User: What kind of surface does this minibinder cover? The target is a disease resistance N-terminal domain-containing protein from Rosales, and the binder has 66 residues.

Target: MAEAILFPIAELIIETLGSAAVQEIKSFWNVEDELRELEGTLSTIKAVLIDAEKRQIHEEQVRVWLQRLEDVVYLADDLVDDIVTEGLQRQVMMPEKKKKNVVKKAFSRSYSSWKTLKMFRVLRWL

Starting binder: EPPPADDANDPPSQKLLEHLARRMEALGKYPGSRAYRRRLRRVLRALKKAGYPGLYREVYRIYRAA

Predicted complex (target, then binder):
């Protein structure tokens, strides 16, 4: 159930990261390295989901692990949605450079939380 | 077909609306899912913050049906 939806969500996030809107935001906020790491992690998650699909659901530890992976994917989706939505809204309302630090600070806080969760749930898979 | 004057003048608000629509459409294949309802709530929040009450109502109707 959760596995069937996580792969399309991860694909959607990766597509969003490649969009023109995100390309503008990367340069403007200098978050290219952070977003590249996020994209790489999502590609790893897709590979894990493919591997898990080939493995039987009989392993309860794998099922529990996949449920925890769901949280990582949803937090990544929130991160990307927040940065795109906030970036586009600020370009419309406040195109000034002085508000750039506020958005970057909020992104860094959310990114740190996601990175911590990723370390506990994704990188331990291997 | 008359050319609209909004091609190269695509403002950031248009890009925002396209982003939100794409997020809704991608999960619309799974209308009863927790993921789809979660995404609709985030779209509603963004539309309210950006000041699109008409679109907010339209998406809210979809959310209630999901």

Reply: It is a largely helical surface, with nonpolar side chains lying beside a run of acidic ones. Every structure and outcome here is computed, so all statements about binding are predictions rather than measurements. Each variant carries swaps in the binder and is compared with the baseline, the best design so far. That is initially the starting binder, which has no reliable placement on the target.

User: What happens with arginine 23 to threonine and arginine 42 to phenylalanine?

Reply: This variant comes out behind in the prediction. It removes a positive charge from each of the binder's two helices, but neither design docks convincingly, so contacts cannot explain the result.

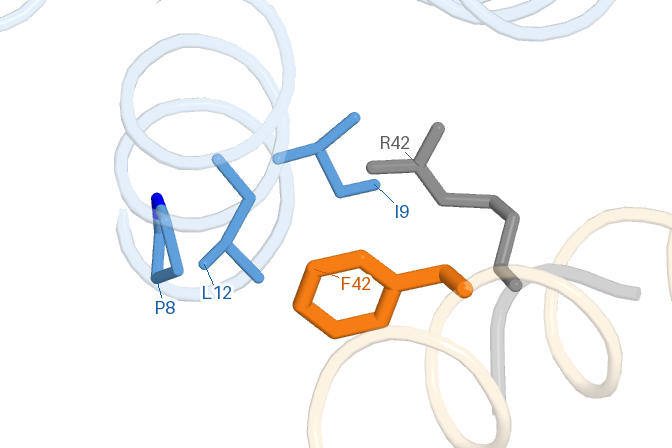
Arginine 42 to phenylalanine, overlaid in the variant's pose, with the old side chain gray, the new one orange, and target Pro8, Ile9 and Leu12 blue. Only one of the repeated predictions is pictured each time, with dashes for its possible hydrogen bonds; the text follows the consensus of the predictions, so the two can differ.

User: And lysine 15 to histidine with leucine 20 to proline?

Reply: The pair falls behind. There is no dependable pose to interpret, though proline lacks a backbone amide hydrogen and may disrupt the first helix, where both swaps sit.

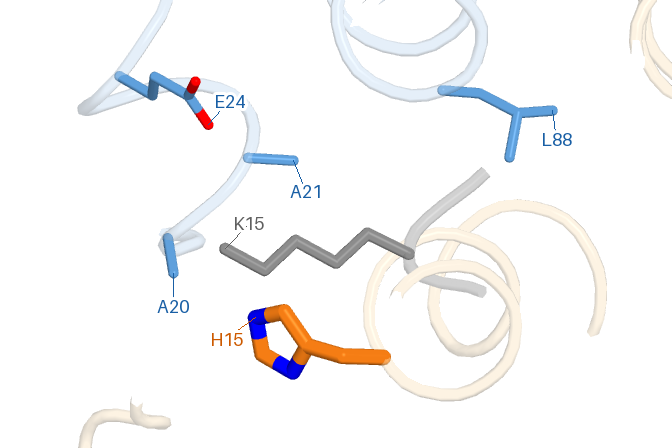
Lysine 15 to histidine, with target Ala20, Ala21, Glu24 and Leu88.

User: How about leucine 16 to methionine and serine 33 to valine?

Reply: The prediction puts it behind. With a more flexible side chain in the first helix and a nonpolar one in the connecting loop, the binder's placement remains uncertain.

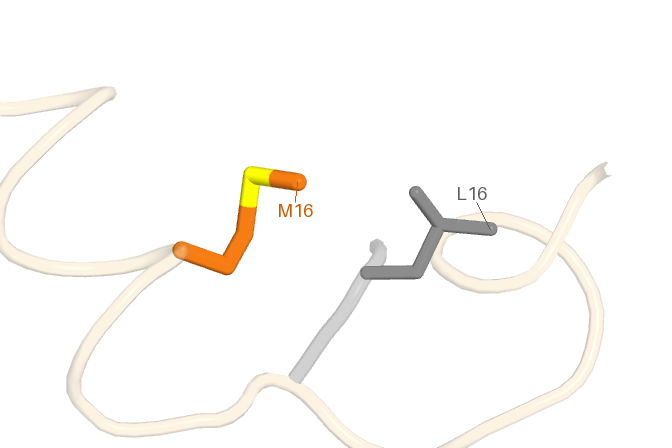
Leucine 16 to methionine, overlaid in the variant's pose, with no target residue near enough to draw.

User: What about lysine 15 to arginine plus leucine 16 to tyrosine?

Reply: It comes out behind. These first-helix swaps keep a positive charge and add an aromatic ring, but yield no trustworthy contacts to explain the drop.

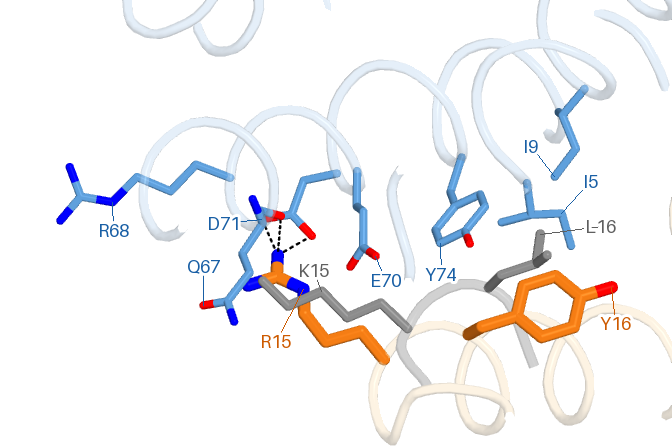
Lysine 15 to arginine and leucine 16 to tyrosine, overlaid in the variant's pose near target Ile5, Ile9, Glu70 and Tyr74.

User: What do arginine 23 to leucine and lysine 49 to methionine do?

Reply: They leave the design behind the baseline. Each helix trades a positive charge for a nonpolar side chain, which might suit an acidic surface less well, although no reliable pose supports that inference.

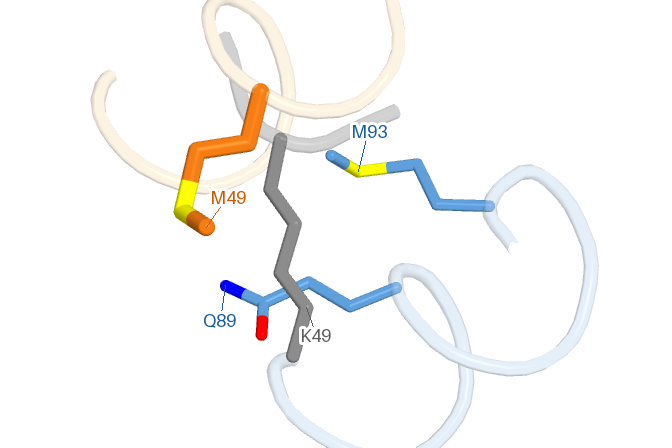
Lysine 49 to methionine, overlaid in the variant's pose near target Gln89 and Met93.

User: How does a variant with proline 12 to lysine, serine 13 to tyrosine and arginine 34 to glutamine fare?

Reply: It lands behind in the prediction. The swaps lie near the beginnings of the two helices, and with docking still unresolved, the cause is unclear.

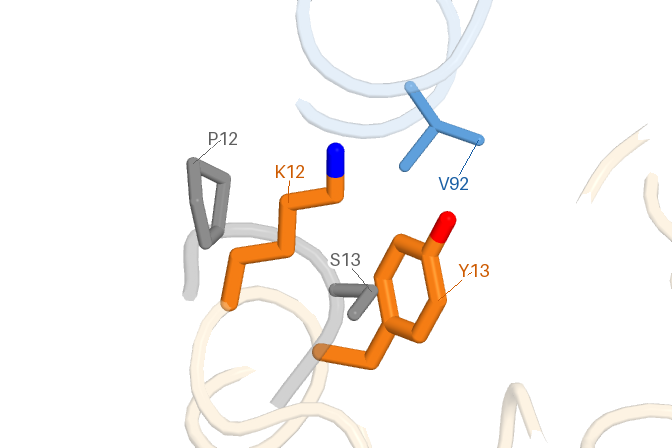
Proline 12 to lysine and serine 13 to tyrosine, overlaid in the variant's pose near target Val92.

User: And leucine 16 to lysine with arginine 42 to leucine?

Reply: That comes out behind too, so the starting binder remains the baseline. A positive charge effectively moves from the second helix to the first, without producing a credible interface.

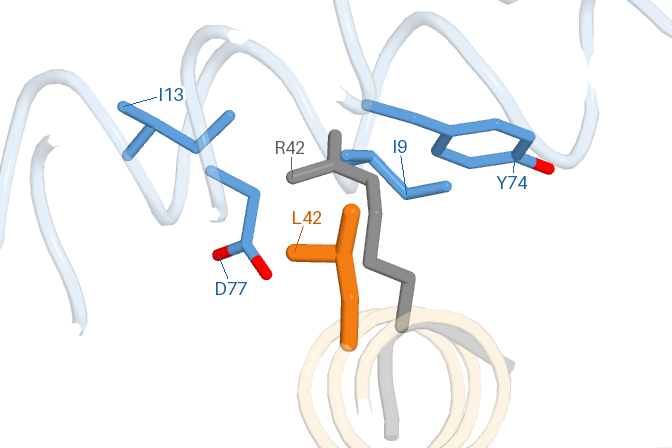
Arginine 42 to leucine, overlaid in the variant's pose near target Ile9, Ile13, Tyr74 and Asp77.

User: What about proline 12 to alanine, alanine 26 to valine and arginine 39 to valine?

Reply: This variant comes out ahead in the prediction and becomes the baseline, carrying all three swaps forward. The binder now has a defined placement. In its first helix, Val26 rests against target Leu12, a natural nonpolar pairing, while Ala12 only grazes target Leu88. Binder Val39, in the second helix, makes no consistent target contact. Added packing or a steadier helix without proline could help, but no swap can be credited alone.

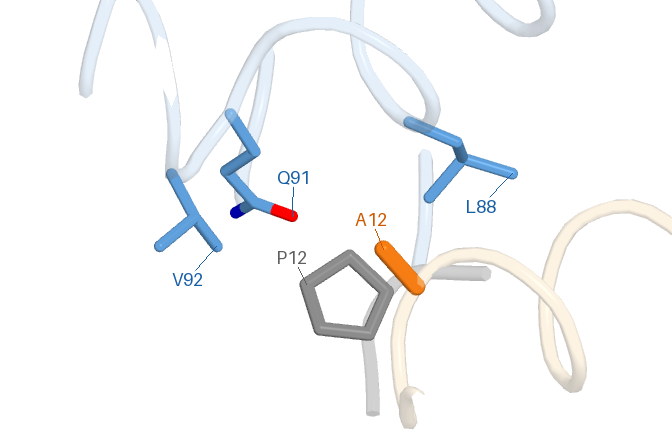
Proline 12 to alanine, with target Leu88, Gln91 and Val92.

User: From there, what happens with leucine 27 to isoleucine and arginine 34 to tryptophan?

Reply: The design drops behind. In the baseline, binder Leu27 meets target Leu12 and binder Arg34 lies against target Tyr74, whereas the variant has no settled pose. Isoleucine branches closer to the backbone and tryptophan is bulky and rigid, so either may fit poorly.

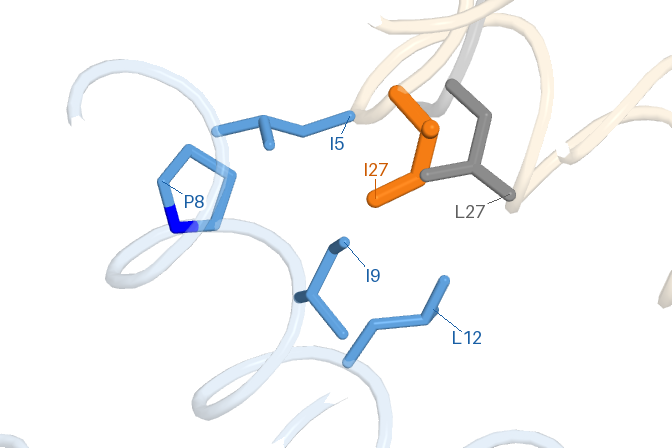
Leucine 27 to isoleucine, overlaid in the baseline's pose near target Ile5, Pro8, Ile9 and Leu12.

User: How about arginine 23 to leucine and arginine 34 to lysine?

Reply: The prediction puts this far behind, and the placement becomes uncertain. Binder Arg23 forms salt bridges with target Asp77 and Asp81 in the baseline and also touches target Leu12. Leucine cannot pair with those acids, a plausible cause, though shortening binder Arg34 to lysine beside target Tyr74 may contribute.

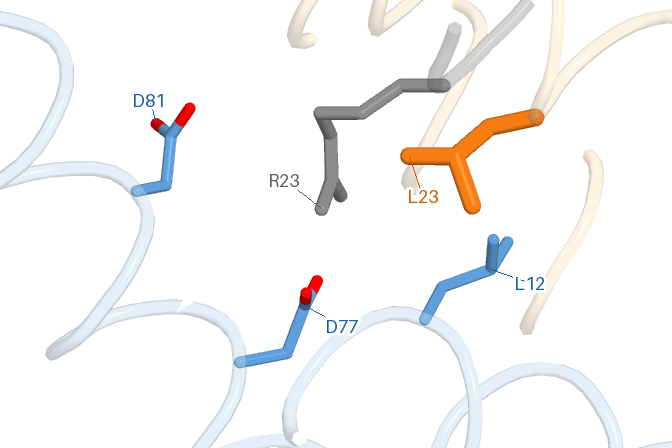
Arginine 23 to leucine, with target Leu12, Asp77 and Asp81.

User: And leucine 16 to glutamate, arginine 23 to lysine and arginine 42 to serine?

Reply: Together they come out behind, with no reliable docking. In the baseline, binder Leu16 nestles against target Thr85, Leu88 and Gln89, while binder Arg42 pairs with target Asp81 and Asp82 and hydrogen-bonds to target Thr85. Glutamate puts charge into a packing site, serine is probably too short to reach the acids, and lysine may not reproduce both bridges of binder Arg23.

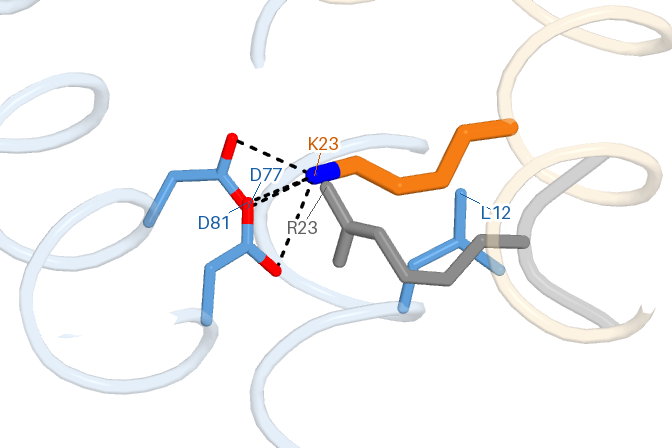
Arginine 23 to lysine, with target Leu12, Asp77 and Asp81.

User: What comes of arginine 23 to glutamine, leucine 27 to glutamine and tyrosine 30 to tryptophan?

Reply: The variant falls far behind and loses its defined pose. The glutamines remove the charge facing target Asp77 and Asp81 and a nonpolar partner for target Leu12. In the baseline's loop, Tyr30 covers target Ala4, Ile5 and Pro8, where a larger ring may not fit. Any of these could matter.

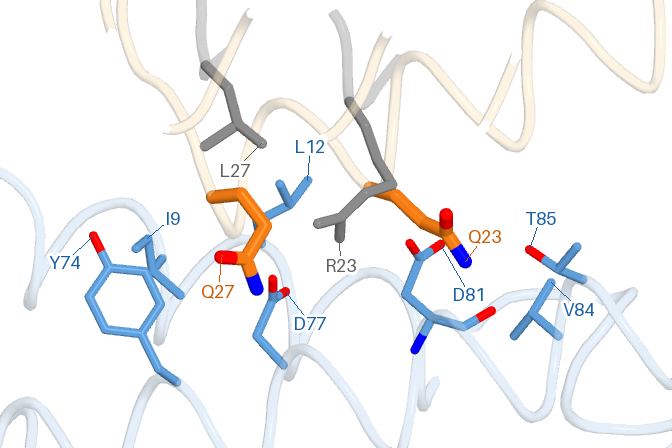
Arginine 23 to glutamine and leucine 27 to glutamine, overlaid in the baseline's pose near target Ile9, Leu12, Asp77 and Asp81.

User: What about lysine 15 to histidine with arginine 23 to asparagine?

Reply: It comes out far behind in the prediction. The baseline's Lys15 forms a salt bridge with target Glu24 and leans on target Leu88. Histidine is mostly neutral and asparagine is short and uncharged, so the first helix probably gives up salt bridges at two sites, consistent with the variant's uncertain placement.

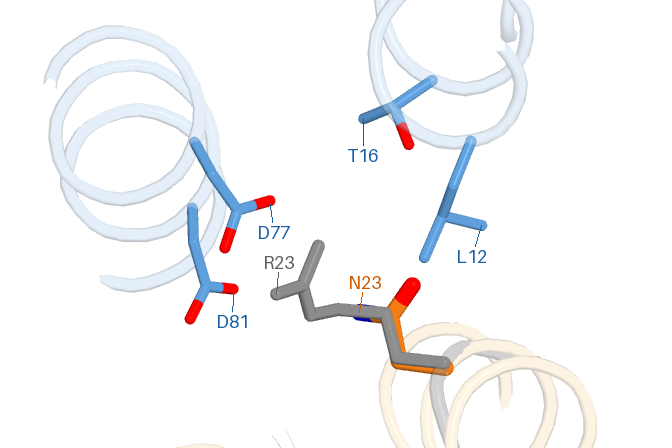
Arginine 23 to asparagine, overlaid in the baseline's pose near target Leu12, Thr16, Asp77 and Asp81.

User: How do leucine 20 to lysine, arginine 23 to lysine and arginine 42 to lysine fare?

Reply: They end up behind, without a dependable pose. Both arginine sites stay positive, which suggests that arginine's broad, branched tip suits target Asp77, Asp81 and Asp82 better than lysine's single amine. However, binder Leu20, which only brushes target Asp81, changes too, and a charge there could disturb the binder's own fold.

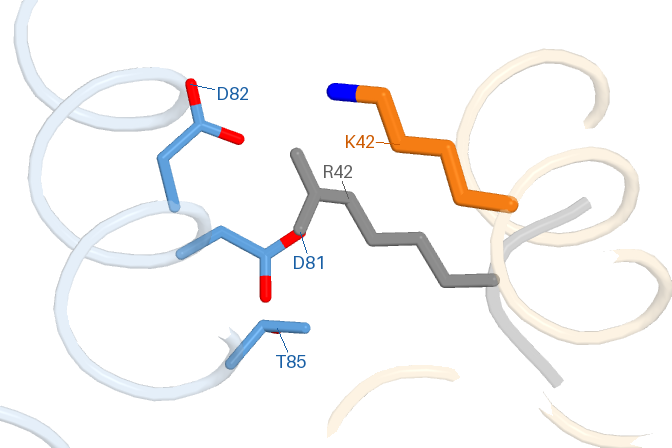
Arginine 42 to lysine, overlaid in the baseline's pose near target Asp81, Asp82 and Thr85.

User: And lysine 15 to arginine with leucine 16 to phenylalanine?

Reply: This pair lands far behind. Charge and nonpolar character are preserved, yet the docking becomes unreliable, so shape may be the issue. Phenylalanine could crowd target Thr85, Leu88 and Gln89, or arginine could sit less well between target Glu24 and Leu88.

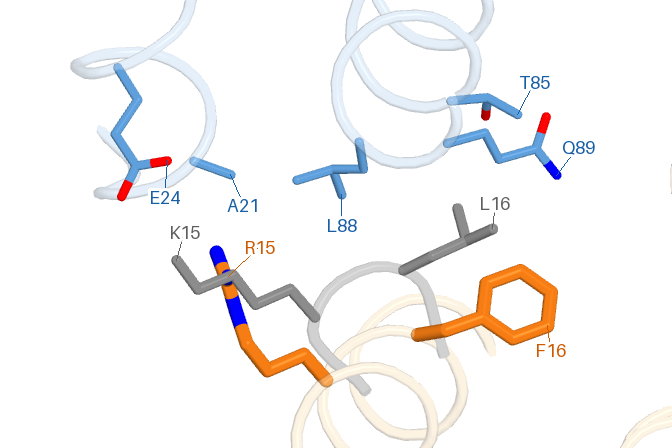
Leucine 16 to phenylalanine and lysine 15 to arginine, overlaid in the baseline's pose near target Glu24, Thr85, Leu88 and Gln89.

User: What happens with histidine 19 to tyrosine and alanine 35 to phenylalanine?

Reply: The variant comes out far ahead in the prediction, and both swaps join the baseline. On the binder's first helix, Tyr19 keeps histidine's hydrogen bond to target Asp81 and contact with target Val84, while adding packing against target Thr16, Asp81 and Leu88. On the second, Phe35 settles onto target Ile9, Tyr74 and Asp77, which alanine scarcely reaches. The larger rings plausibly fill spare room, though their contributions cannot be separated.

Elsewhere, binder Leu27 gains contact with target Ile9. Binder Lys15 loses its packing against target Leu88, and binder Arg42 loses its packing against target Asp82 and its hydrogen bond to target Thr85.

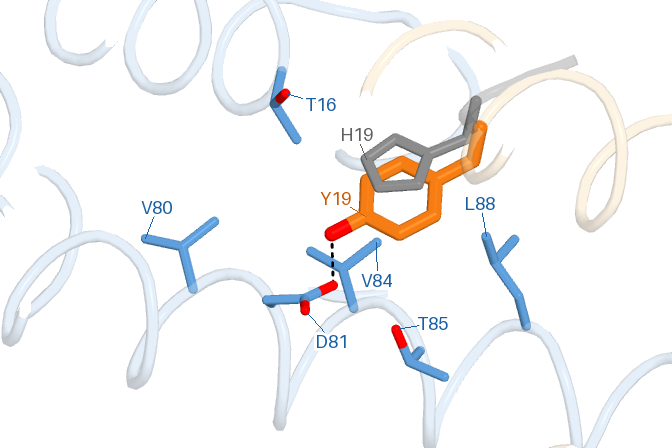
Histidine 19 to tyrosine, with target Thr16, Asp81, Val84 and Leu88.

User: How about aspartate 10 to threonine and alanine 50 to valine?

Reply: The prediction places this far ahead, so both swaps are kept. In the binder's second helix, Ala50 only skims target Met93, whereas Val50 sits against target Val92 and Met93, a good nonpolar match. Binder position 10, in a loop, has no lasting target contact before or after, though removing a negative charge might help against an acidic target. Either swap could contribute.

Binder Leu16 also gains contact with target Val92, and binder Ala46 with target Gln89. Binder Arg42 trades its salt bridge to target Asp82 for packing against it.

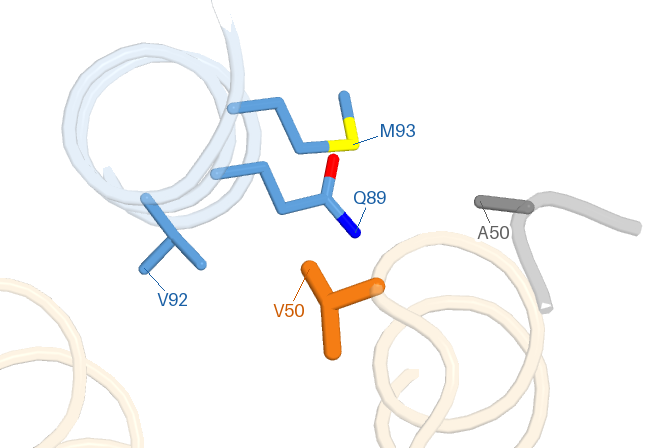
Alanine 50 to valine, overlaid in the variant's pose near target Gln89, Val92 and Met93.

User: Which design is best overall?

Reply: That latest baseline, which comes out far ahead of the start and has a confidently predicted interface. It carries Thr10, Ala12, Tyr19, Val26, Phe35, Val39 and Val50.

Final binder: EPPPADDANTPASQKLLEYLARRMEVLGKYPGSRFYRRVLRRVLRALKKVGYPGLYREVYRIYRAA

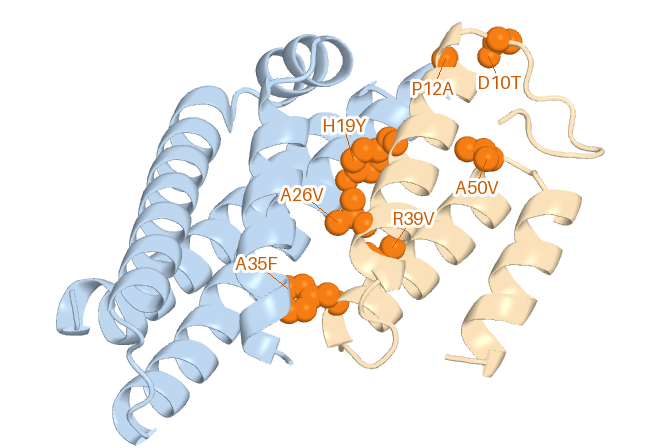
The final complex, with the target pale blue, the binder pale orange, and side chains that differ from the start as orange spheres.

User: So what does this target want from a binder?

Reply: The predictions favor arginines along the acidic run. Binder Arg23 pairs with target Asp77 and Asp81, and binder Arg42 with target Asp78 and Asp81. Binder Arg34 reaches target Glu70 and Asp71. Two positions that no variant changes add further bridges: binder Arg38 to target Asp77 and Asp78, and binder Arg22 to target Glu15.

Around those charges, the predictions favor closely fitted packing. At one end, binder Val26, Leu27, Tyr30 and Phe35 supply aliphatic and aromatic cover for the patch around target Ile5, Ile9, Leu12 and Tyr74. Centrally, binder Tyr19 combines ring packing with a hydrogen bond to target Asp81. At the other end, modest nonpolar side chains at binder 12, 16 and 50 meet the target stretch from Leu88 to Met93.

They disfavor replacing binder Arg23, Arg34 or Arg42, even with lysine, putting charge or a ring at binder 16, and disturbing binder Lys15, Leu20, Leu27 or Tyr30. Because every variant combines swaps, these cautions about individual positions are inferences. The favored pattern is to preserve the arginines facing the acids and enlarge side chains where they fall just short of nonpolar target surface.